Side-chain choices in a nanobody against a thioredoxin

The target is the thiol reductase thioredoxin from Methanofollis.

Target sequence: MPRLVLIDFYSAWCEPCREQTAAVDEVAGRLGEAVEVRKVDVAERRDLVSAYRLTTVPTIVIEMDGKVVKRLERPADAETLESLLNSLTDDHETRGRDYEQTSAD

Starting nanobody, numbered sequentially along its chain: EVQLVESGGGLVQAGGSLRLFCAASGFVFGEYASAWLRQAPGKRREWVALIYRDGLALYAKSVKDRFTISRDNAKNTVSLQMNSLKPEDTAIYFCAKIWLEDGRTRVSWGQGTQVTVSS

Predicted complex (target, then binder):
């Protein structure tokens, strides 16, 4: 099983960010341990804004096994996030190559 | 004492451009993160653009690619270039100093300048 991390970049004065965070919380509740959620206030974590080269909020970044695999700069509801996370897992499992690439390390 | 003075607001046609300016006294913009916030009638105040100490900029999605925040350290000013303006950009715009105090974000802002975009 790949390690999925969903990073929710937000700001306190950002109304669309509030809606996005609510959707993130809902999908976290549905998927439990299958996804690790990290919430990042961009005012507090300039280092992460730079590291992920953000230009806007809300922004969702999804990592699989430590590698960024998706970036969303449009709000997404919980159904959309869940479908995306499930498809990333299915795509990873279908591609056998990712397991072979990891072994070559 | 910290003081922020916004200027450059006015009436502009949709599709037009406007540049806002903010002058600071009592602190140096280059030592803090700075922002533009806005508040439309009947709405909560929301941030529009943020510029960090090192010049990295971050924007609300609704204004990305239309607005540019800049800082002039020699003049101790921050500006907001607003292009392709829409009626939904109508608001009072506030310049803000942002800092962390005891792990909490703190904000101080000026009196604001009115921007009105007509259709």
């Amino acid at each position: 099983m790949p390690r999925l991390v969903l990073i929710d970049f937000y700001s306190a004065w950002c109304e669309p960010c509030r809606e996005q965070t609510a959707a993130v919380d809902e999908v976290a509740g549905r998927l439990g341990e299958a996804v690790e959620v990290r919430k990042v206030d961009v005012a507090e974590r300039r280092d992460l804004v730079s590291a992920y080269r953000l230009t806007t909020v809300p922004t969702i970044v999804i990592e699989m096994d430590g590698k960024v695999v998706k970036r969303l700069e449009r709000p997404a509801d919980a159904e959309t996030l869940e479908s995306l996370l499930n498809s990333l897992t299915d795509d990873h499992e279908t591609r056998g190559r990712d397991y072979e690439q990891t072994s070559a390390d | 004492e910290v003081q922020l003075v916004e200027s450059g607001g006015g009436l502009v046609q949709a599709g037009g451009s406007l540049r806002l300016f903010c002058a600071a006294s009592g602190f140096v913009f280059g030592e803090y993160a700075s922002a533009w916030l806005r508040q439309a009638p009947g709405k909560r105040r929301e941030w529009v653009a943020l510029i960090y100490r090192d010049g990295l900029a971050l924007y609300a999605k609704s204004v990305k690619d239309r607005f540019t925040i800049s800082r002039d350290n020699a003049k101790n000013t921050v500006s907001l270039q607003m292009n392709s303006l829409k009626p939904e950009d109508t608001a009072i715009y506030f310049c803000a100093k942002i800092w962390l105090e005891d792990g909490r974000t703190r904000v101080s802002w000026g009196q604001g300048t009115q921007v009105t975009v007509s259709s």

All structures and outcomes here come from comparing predicted complexes, and none has been measured.

Trial 1 introduces L58N+L100Y+T105F, and predicted affinity falls far below that of the starting design, the first baseline. Binder L58, in CDR2, originally lies against target V42, V49, L54, T55 and T56. In CDR3, L100 meets target E44, while T105 only grazes target D41, A43 and E44. Asparagine may be too polar for the patch around position 58, or the new rings may crowd CDR3, but the variant cannot be placed reliably enough to tell. The baseline stays.

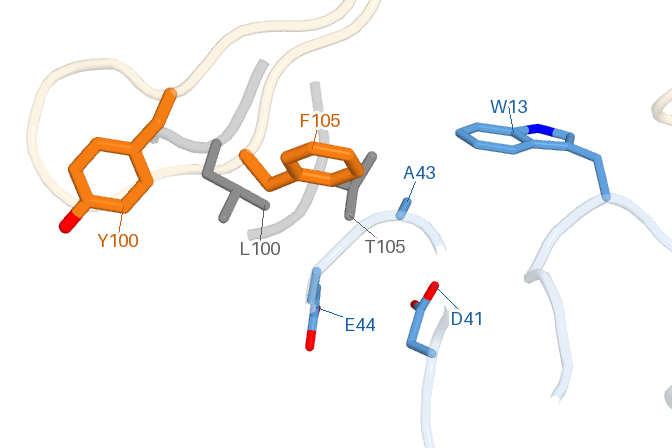
T105F+L100Y laid onto the baseline pose near target W13, D41, A43 and E44, with old side chains gray, new ones orange and target residues blue. Here and below, any dashes link polar atoms that lie close in one sampled model; the text counts only contacts that most of the models share.

Trial 2 makes G30S+L100I+V107L, and the modeled complex suggests much tighter binding. In CDR3, I100 keeps leucine's contact with target E44 and also reaches target A43, so its different branching may fit this helix better. Binder L107 rests on target W13, as valine did, and position 30 in CDR1 has no consistent contact before or after. The gain cannot be assigned to any one mutation, and all three enter the baseline.

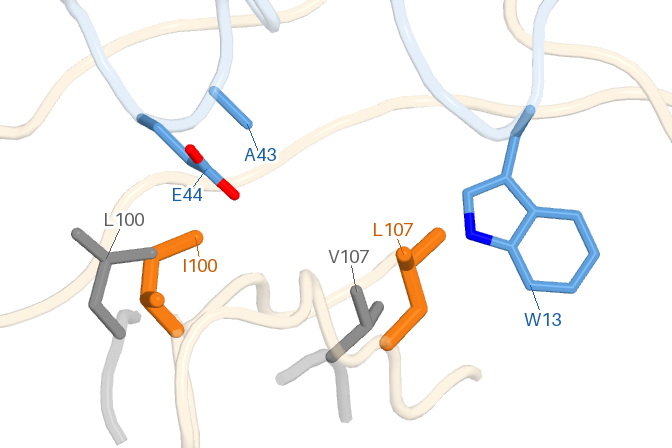
L100I+V107L beside target W13, A43 and E44.

With Y52F+L56Y in trial 3, the binder is predicted to bind more readily. Both positions are in CDR2. Losing the hydroxyl at 52 trades a hydrogen bond to the backbone of target V42 for packing against that residue, while contact with target R46 and V49 persists. Binder Y56 lies against R46 and V49 too, as leucine did, and adds a hydrogen bond to the backbone of target L54. These changes plausibly outweigh a lost contact between binder L37 and target W13, and the pair is carried forward.

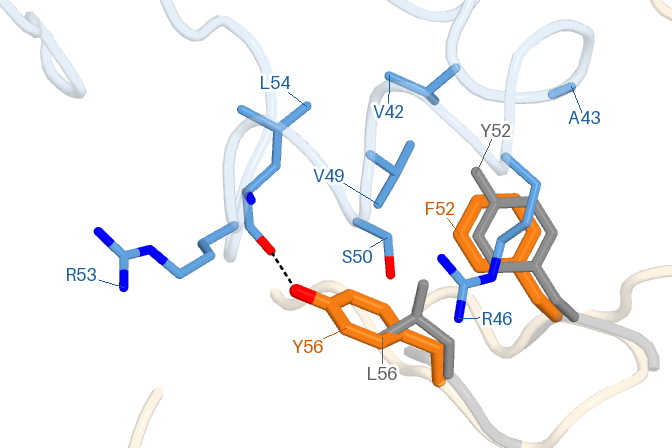
Y52F+L56Y among target V42, R46, V49 and L54.

In the D54K+I100Y variant of trial 4, predicted binding is far weaker than in the baseline. Binder D54, in CDR2, forms a salt bridge with target R46, and lysine would turn that attraction into repulsion. Tyrosine may also be too bulky where I100 meets target A43 and E44. No dependable pose emerges to separate these explanations, and neither mutation is kept.

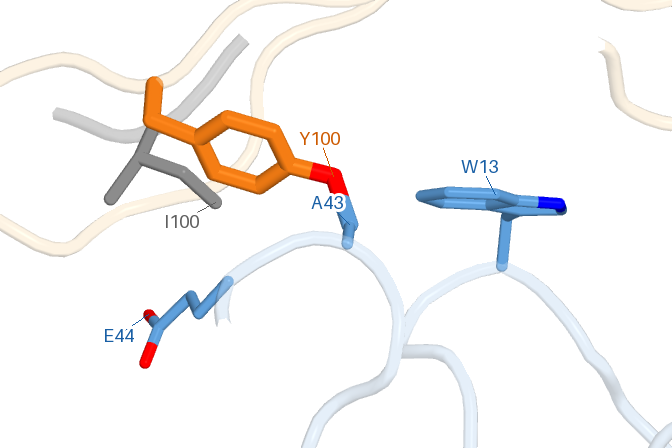
I100Y near target W13, A43 and E44.

Given L50I+Y56R, the trial 5 variant is expected to fall far short of the baseline in binding. Its placement is uncertain, but arginine would remove the Y56 ring and bring positive charge close to target R46. Binder L50, also in CDR2, has no persistent target contact, so the contacts do not explain any effect of isoleucine there. Both mutations are dropped.

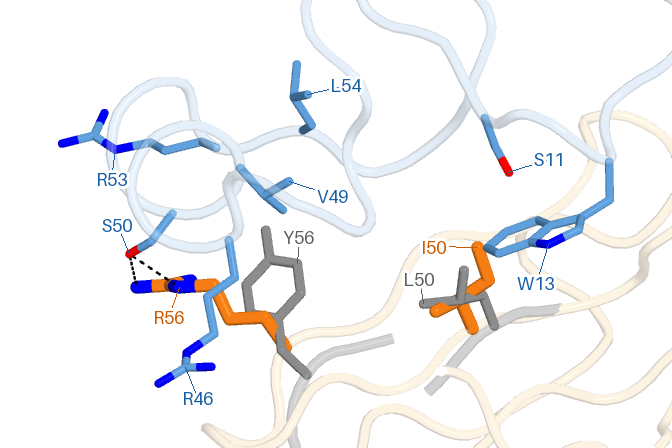
Y56R+L50I with target W13, R46, V49 and L54.

Trial 6 tests L58V+Y59W, and predicted affinity diminishes. The shorter valine retains target T55 and picks up T56 and V57, but gives up target V42 and L54, suggesting that leucine's reach matters. Next door in CDR2, W59 preserves the backbone pairing with target T55 and bonds to target V57 in place of T56. Binder K64 also gains contact with target T56. The new contacts apparently fail to compensate, and the baseline stands.

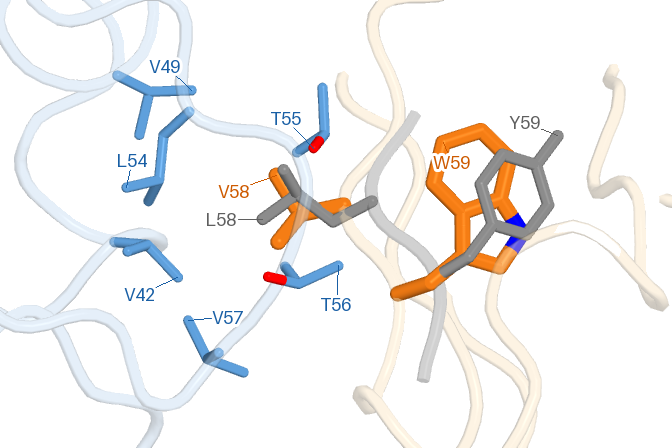
L58V+Y59W beside target V42, V49, L54, T55, T56 and V57.

For D54K+Y59M+I98V in trial 7, the modeling suggests much looser binding. No clear pose is found, and reversing the charge opposite target R46 is again a likely cause. Binder Y59 bonds to target T55 and T56 through its backbone, which methionine could in principle also do, and I98 in CDR3 only brushes target A43. Either could still matter for loop shape. None of the mutations is retained.

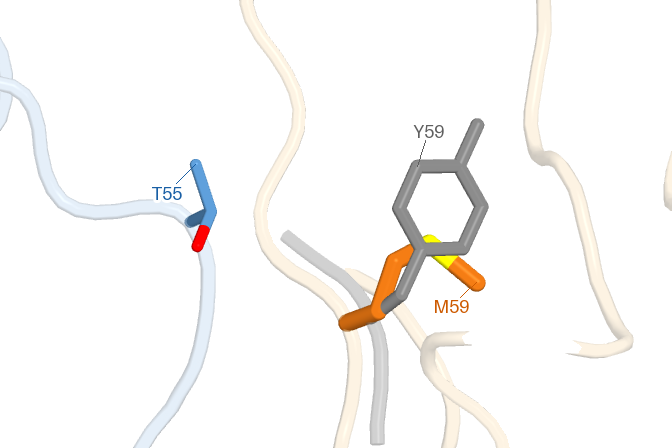
Y59M next to target T55.

Carrying Y56D+T105K in trial 8, the binder is predicted to bind far less readily. Aspartate might attract target R46, but it lacks the ring and reach of Y56. In the baseline, binder T105 sits against target A12 and W13 and hydrogen bonds to target D41, a setting that may not accommodate a long lysine. The variant has no reliable pose and is set aside; complementary charges alone seem insufficient.

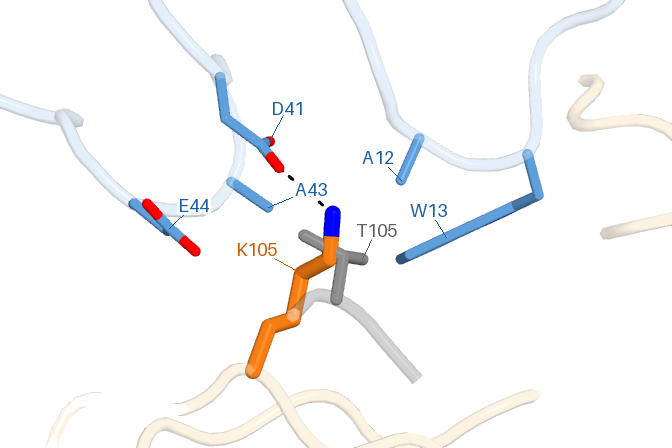
T105K among target A12, W13, D41, A43 and E44.

In trial 9, the Y56I+L58N+Y59K variant has a much weaker computed hold on the target. Isoleucine cannot make the Y56 side chain's hydrogen bond to target L54, and asparagine puts an amide where L58 meets target V42, L54 and T55. Lysine replaces the residue whose backbone pairs with target T55. Together they may unseat CDR2, although the resulting geometry is uncertain. The baseline is unchanged.

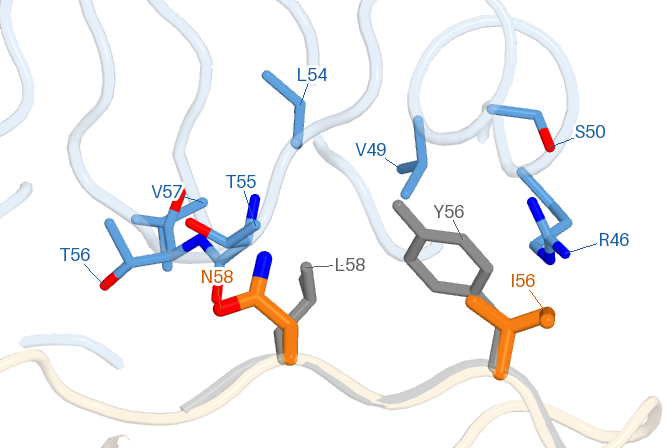
L58N+Y56I laid onto the baseline pose, near target R46, V49, L54 and T55.

Given Y32L+L107V, the trial 10 variant is expected to surpass the baseline in binding. In CDR1, L32 settles against target E44, whereas tyrosine had no lasting contact. Position 107 returns to valine and still touches target W13. Elsewhere, binder F52 gains target A43 and binder W109 gains target W13, while I100 loses target E44, suggesting a small reseating of the interface. Both mutations join the baseline, with their separate contributions unresolved.

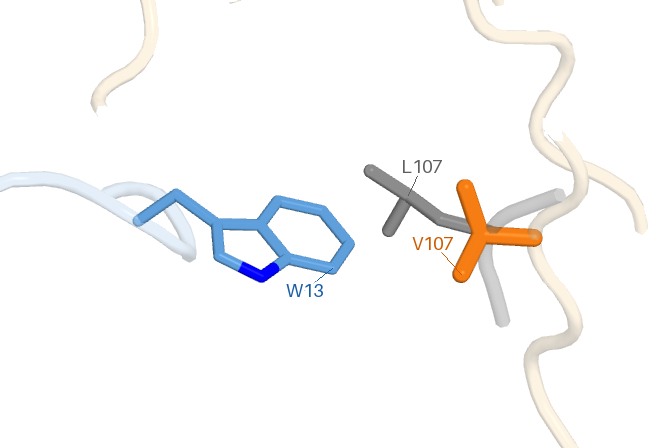
L107V beside target W13, with the previous binder laid onto the new pose.

Trial 11 makes D54N+L58V, and predicted affinity drops sharply. Asparagine is close to aspartate in size but cannot form the salt bridge with target R46, and valine shortens the side chain lying against target V42, V49, L54 and T55. L58V still allowed a defined pose in trial 6, whereas this variant has none. That hints that the charge at 54 matters, though the backgrounds differ. Neither mutation is kept.

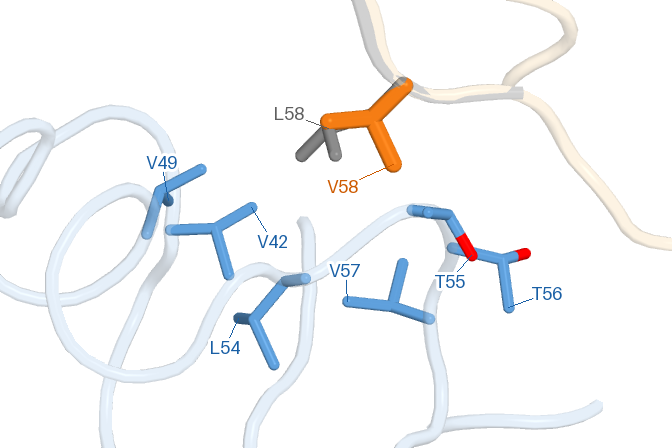
L58V laid onto the baseline pose, with target V42, V49, L54 and T55.

Modeling of A57T+L58N in trial 12 suggests that binding loosens greatly. Binder A57, in CDR2, has only a glancing contact with target T55, so the polar replacement of L58 on its largely nonpolar patch is the more obvious suspect. Without a trustworthy pose, an effect of threonine on the loop cannot be excluded. The baseline remains.

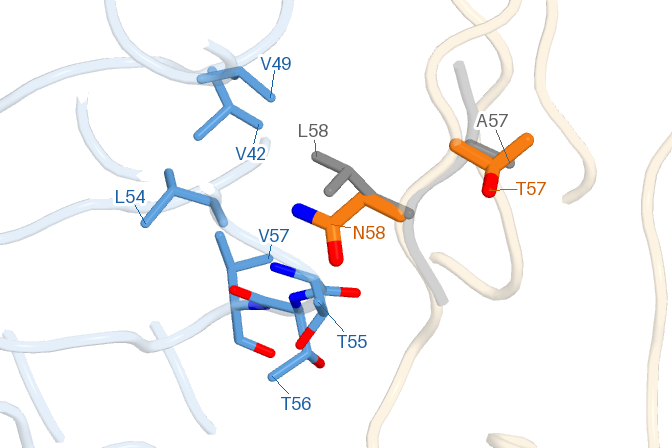
L58N+A57T laid onto the baseline pose, near target V42, V49, L54 and T55.

With L32M+D54W in trial 13, the binder is expected to engage the target much less readily. Methionine is a fairly conservative substitute for the leucine against target E44, but tryptophan removes the charge that pairs with target R46 and adds considerable bulk. The latter seems more disruptive, though the complex is too uncertain to confirm it. The pair is discarded.

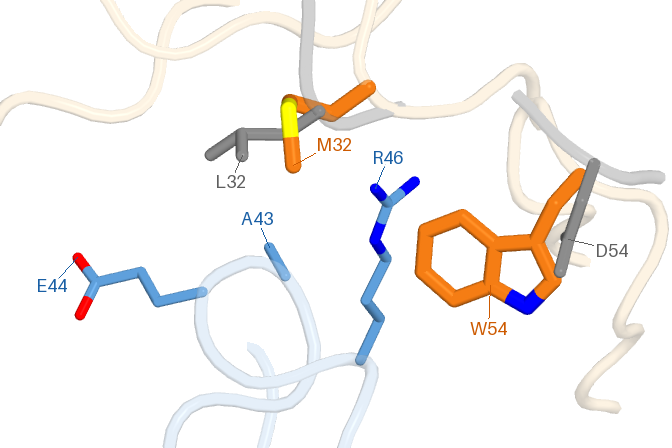
L32M+D54W beside target A43, E44 and R46.

In the L32K+D54W variant of trial 14, the modeled association is far weaker than in the baseline. Lysine at 32 could in principle pair with target E44, yet no convincing pose appears. The similar result with methionine or lysine points toward the shared D54W and the loss of its salt bridge to target R46, without isolating it. Nothing is carried forward.

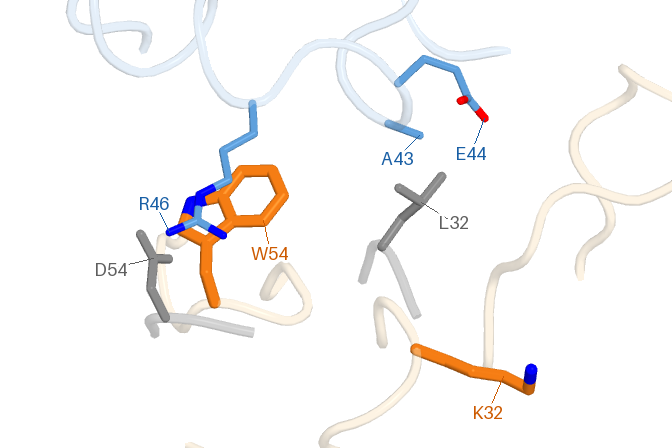
D54W+L32K near target A43, E44 and R46.

Given F52M+A57H, trial 15 is expected to leave binding far short of the baseline. The binder's F52 ring spans target V42, A43, R46 and V49, a surface that flexible methionine may cover poorly. Histidine also adds bulk where alanine skims target T55. Both explanations are tentative because the variant's position is unresolved, and the baseline holds.

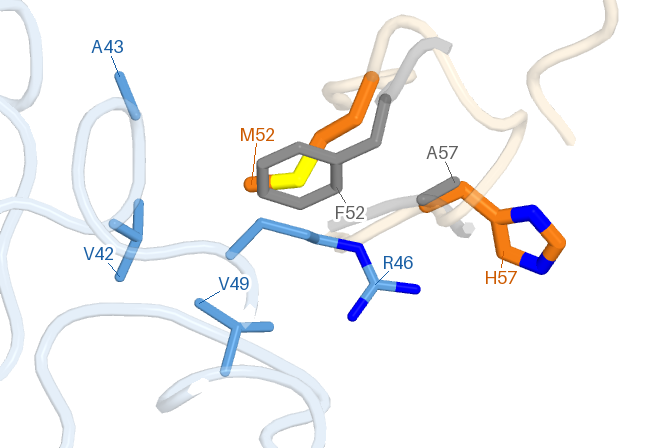
F52M+A57H with target V42, A43, R46 and V49.

Trial 16 combines F52D+D54Y+L58Y, and predicted affinity is greatly diminished. Aspartate puts a charge where F52 covered target V42 and V49, Y54 forfeits the salt bridge with target R46, and Y58 may overfill leucine's site beside target L54. No credible pose results, so an acid at 52 apparently cannot stand in for the one at 54 in this combination. The variant is dropped.

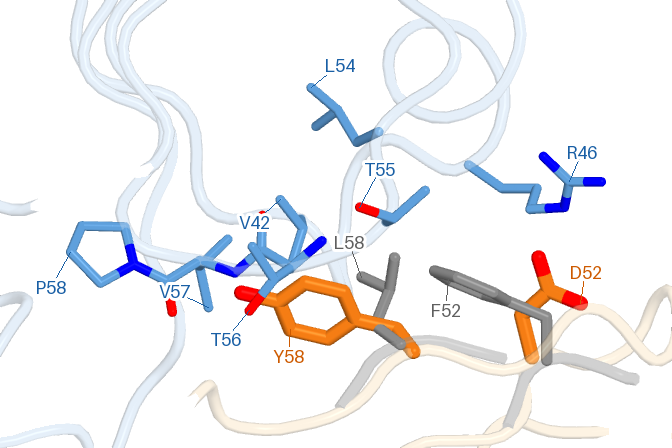
L58Y+F52D laid onto the baseline pose, among target V42, R46, L54, T55 and V57.

For L58E+V107F in trial 17, the modeling suggests far looser binding. Glutamate would press a charge against target V42, V49 and L54, a costly exchange for leucine. Phenylalanine may be too large where V107 meets target W13, though the variant cannot be positioned well enough to judge. The baseline is retained.

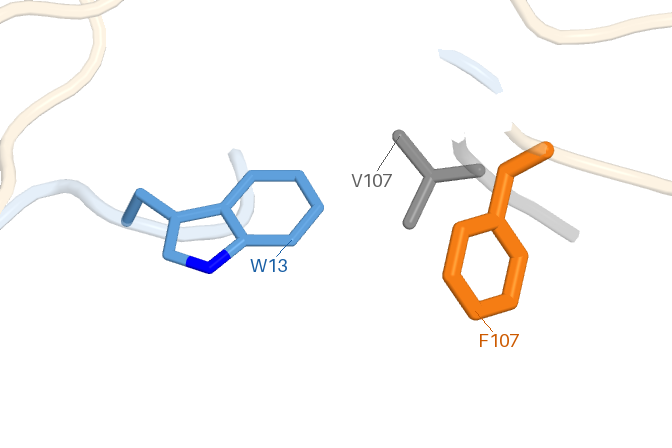
V107F laid onto the baseline pose beside target W13.

The best design overall is the trial 10 variant, which differs from the start by G30S+Y32L+Y52F+L56Y+L100I. It is predicted to bind far better than the starting nanobody, and its interface is modeled with moderate confidence.

Final sequence: EVQLVESGGGLVQAGGSLRLFCAASGFVFSELASAWLRQAPGKRREWVALIFRDGYALYAKSVKDRFTISRDNAKNTVSLQMNSLKPEDTAIYFCAKIWIEDGRTRVSWGQGTQVTVSS

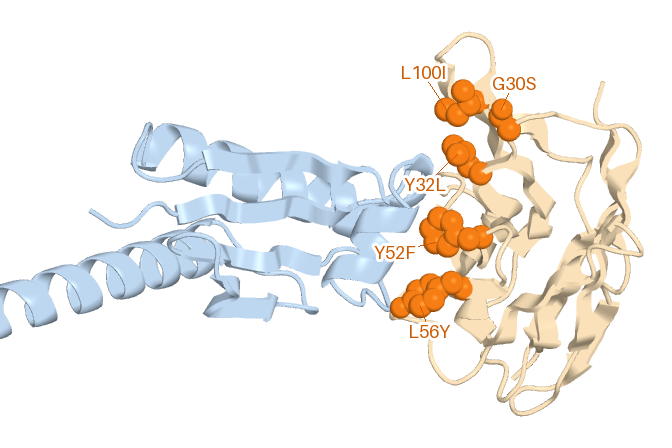
The whole final complex, with the target pale blue, the binder pale orange and side chains that differ from the start as orange spheres.

The predictions favor a binder whose CDR2 covers target V42, R46, V49 and L54. That means phenylalanine at binder position 52 for broad packing, aspartate at 54 to pair with target R46, tyrosine at 56 to pack and hydrogen bond, and leucine at 58 to reach the nonpolar patch. The backbone of binder Y59 pairs with target T55 alongside.

A second modeled patch surrounds target W13 with the binder's framework residues L37, W47 and W109 and an aliphatic side chain at 107, where valine and leucine each appear in an improved variant. Leucine at 32 and isoleucine at 100 also accompany gains, near target A43 and E44.

The predictions disfavor variants that remove or reverse the charge at binder position 54, give up the rings at 52 or 56, or put a polar, charged, shorter or aromatic residue at 58. Variants with aromatics at 100, 105 or 107 also fare poorly. Because every trial changes several residues, these preferences are inferences, best supported at positions 54 and 58, where losses recur with different companion mutations.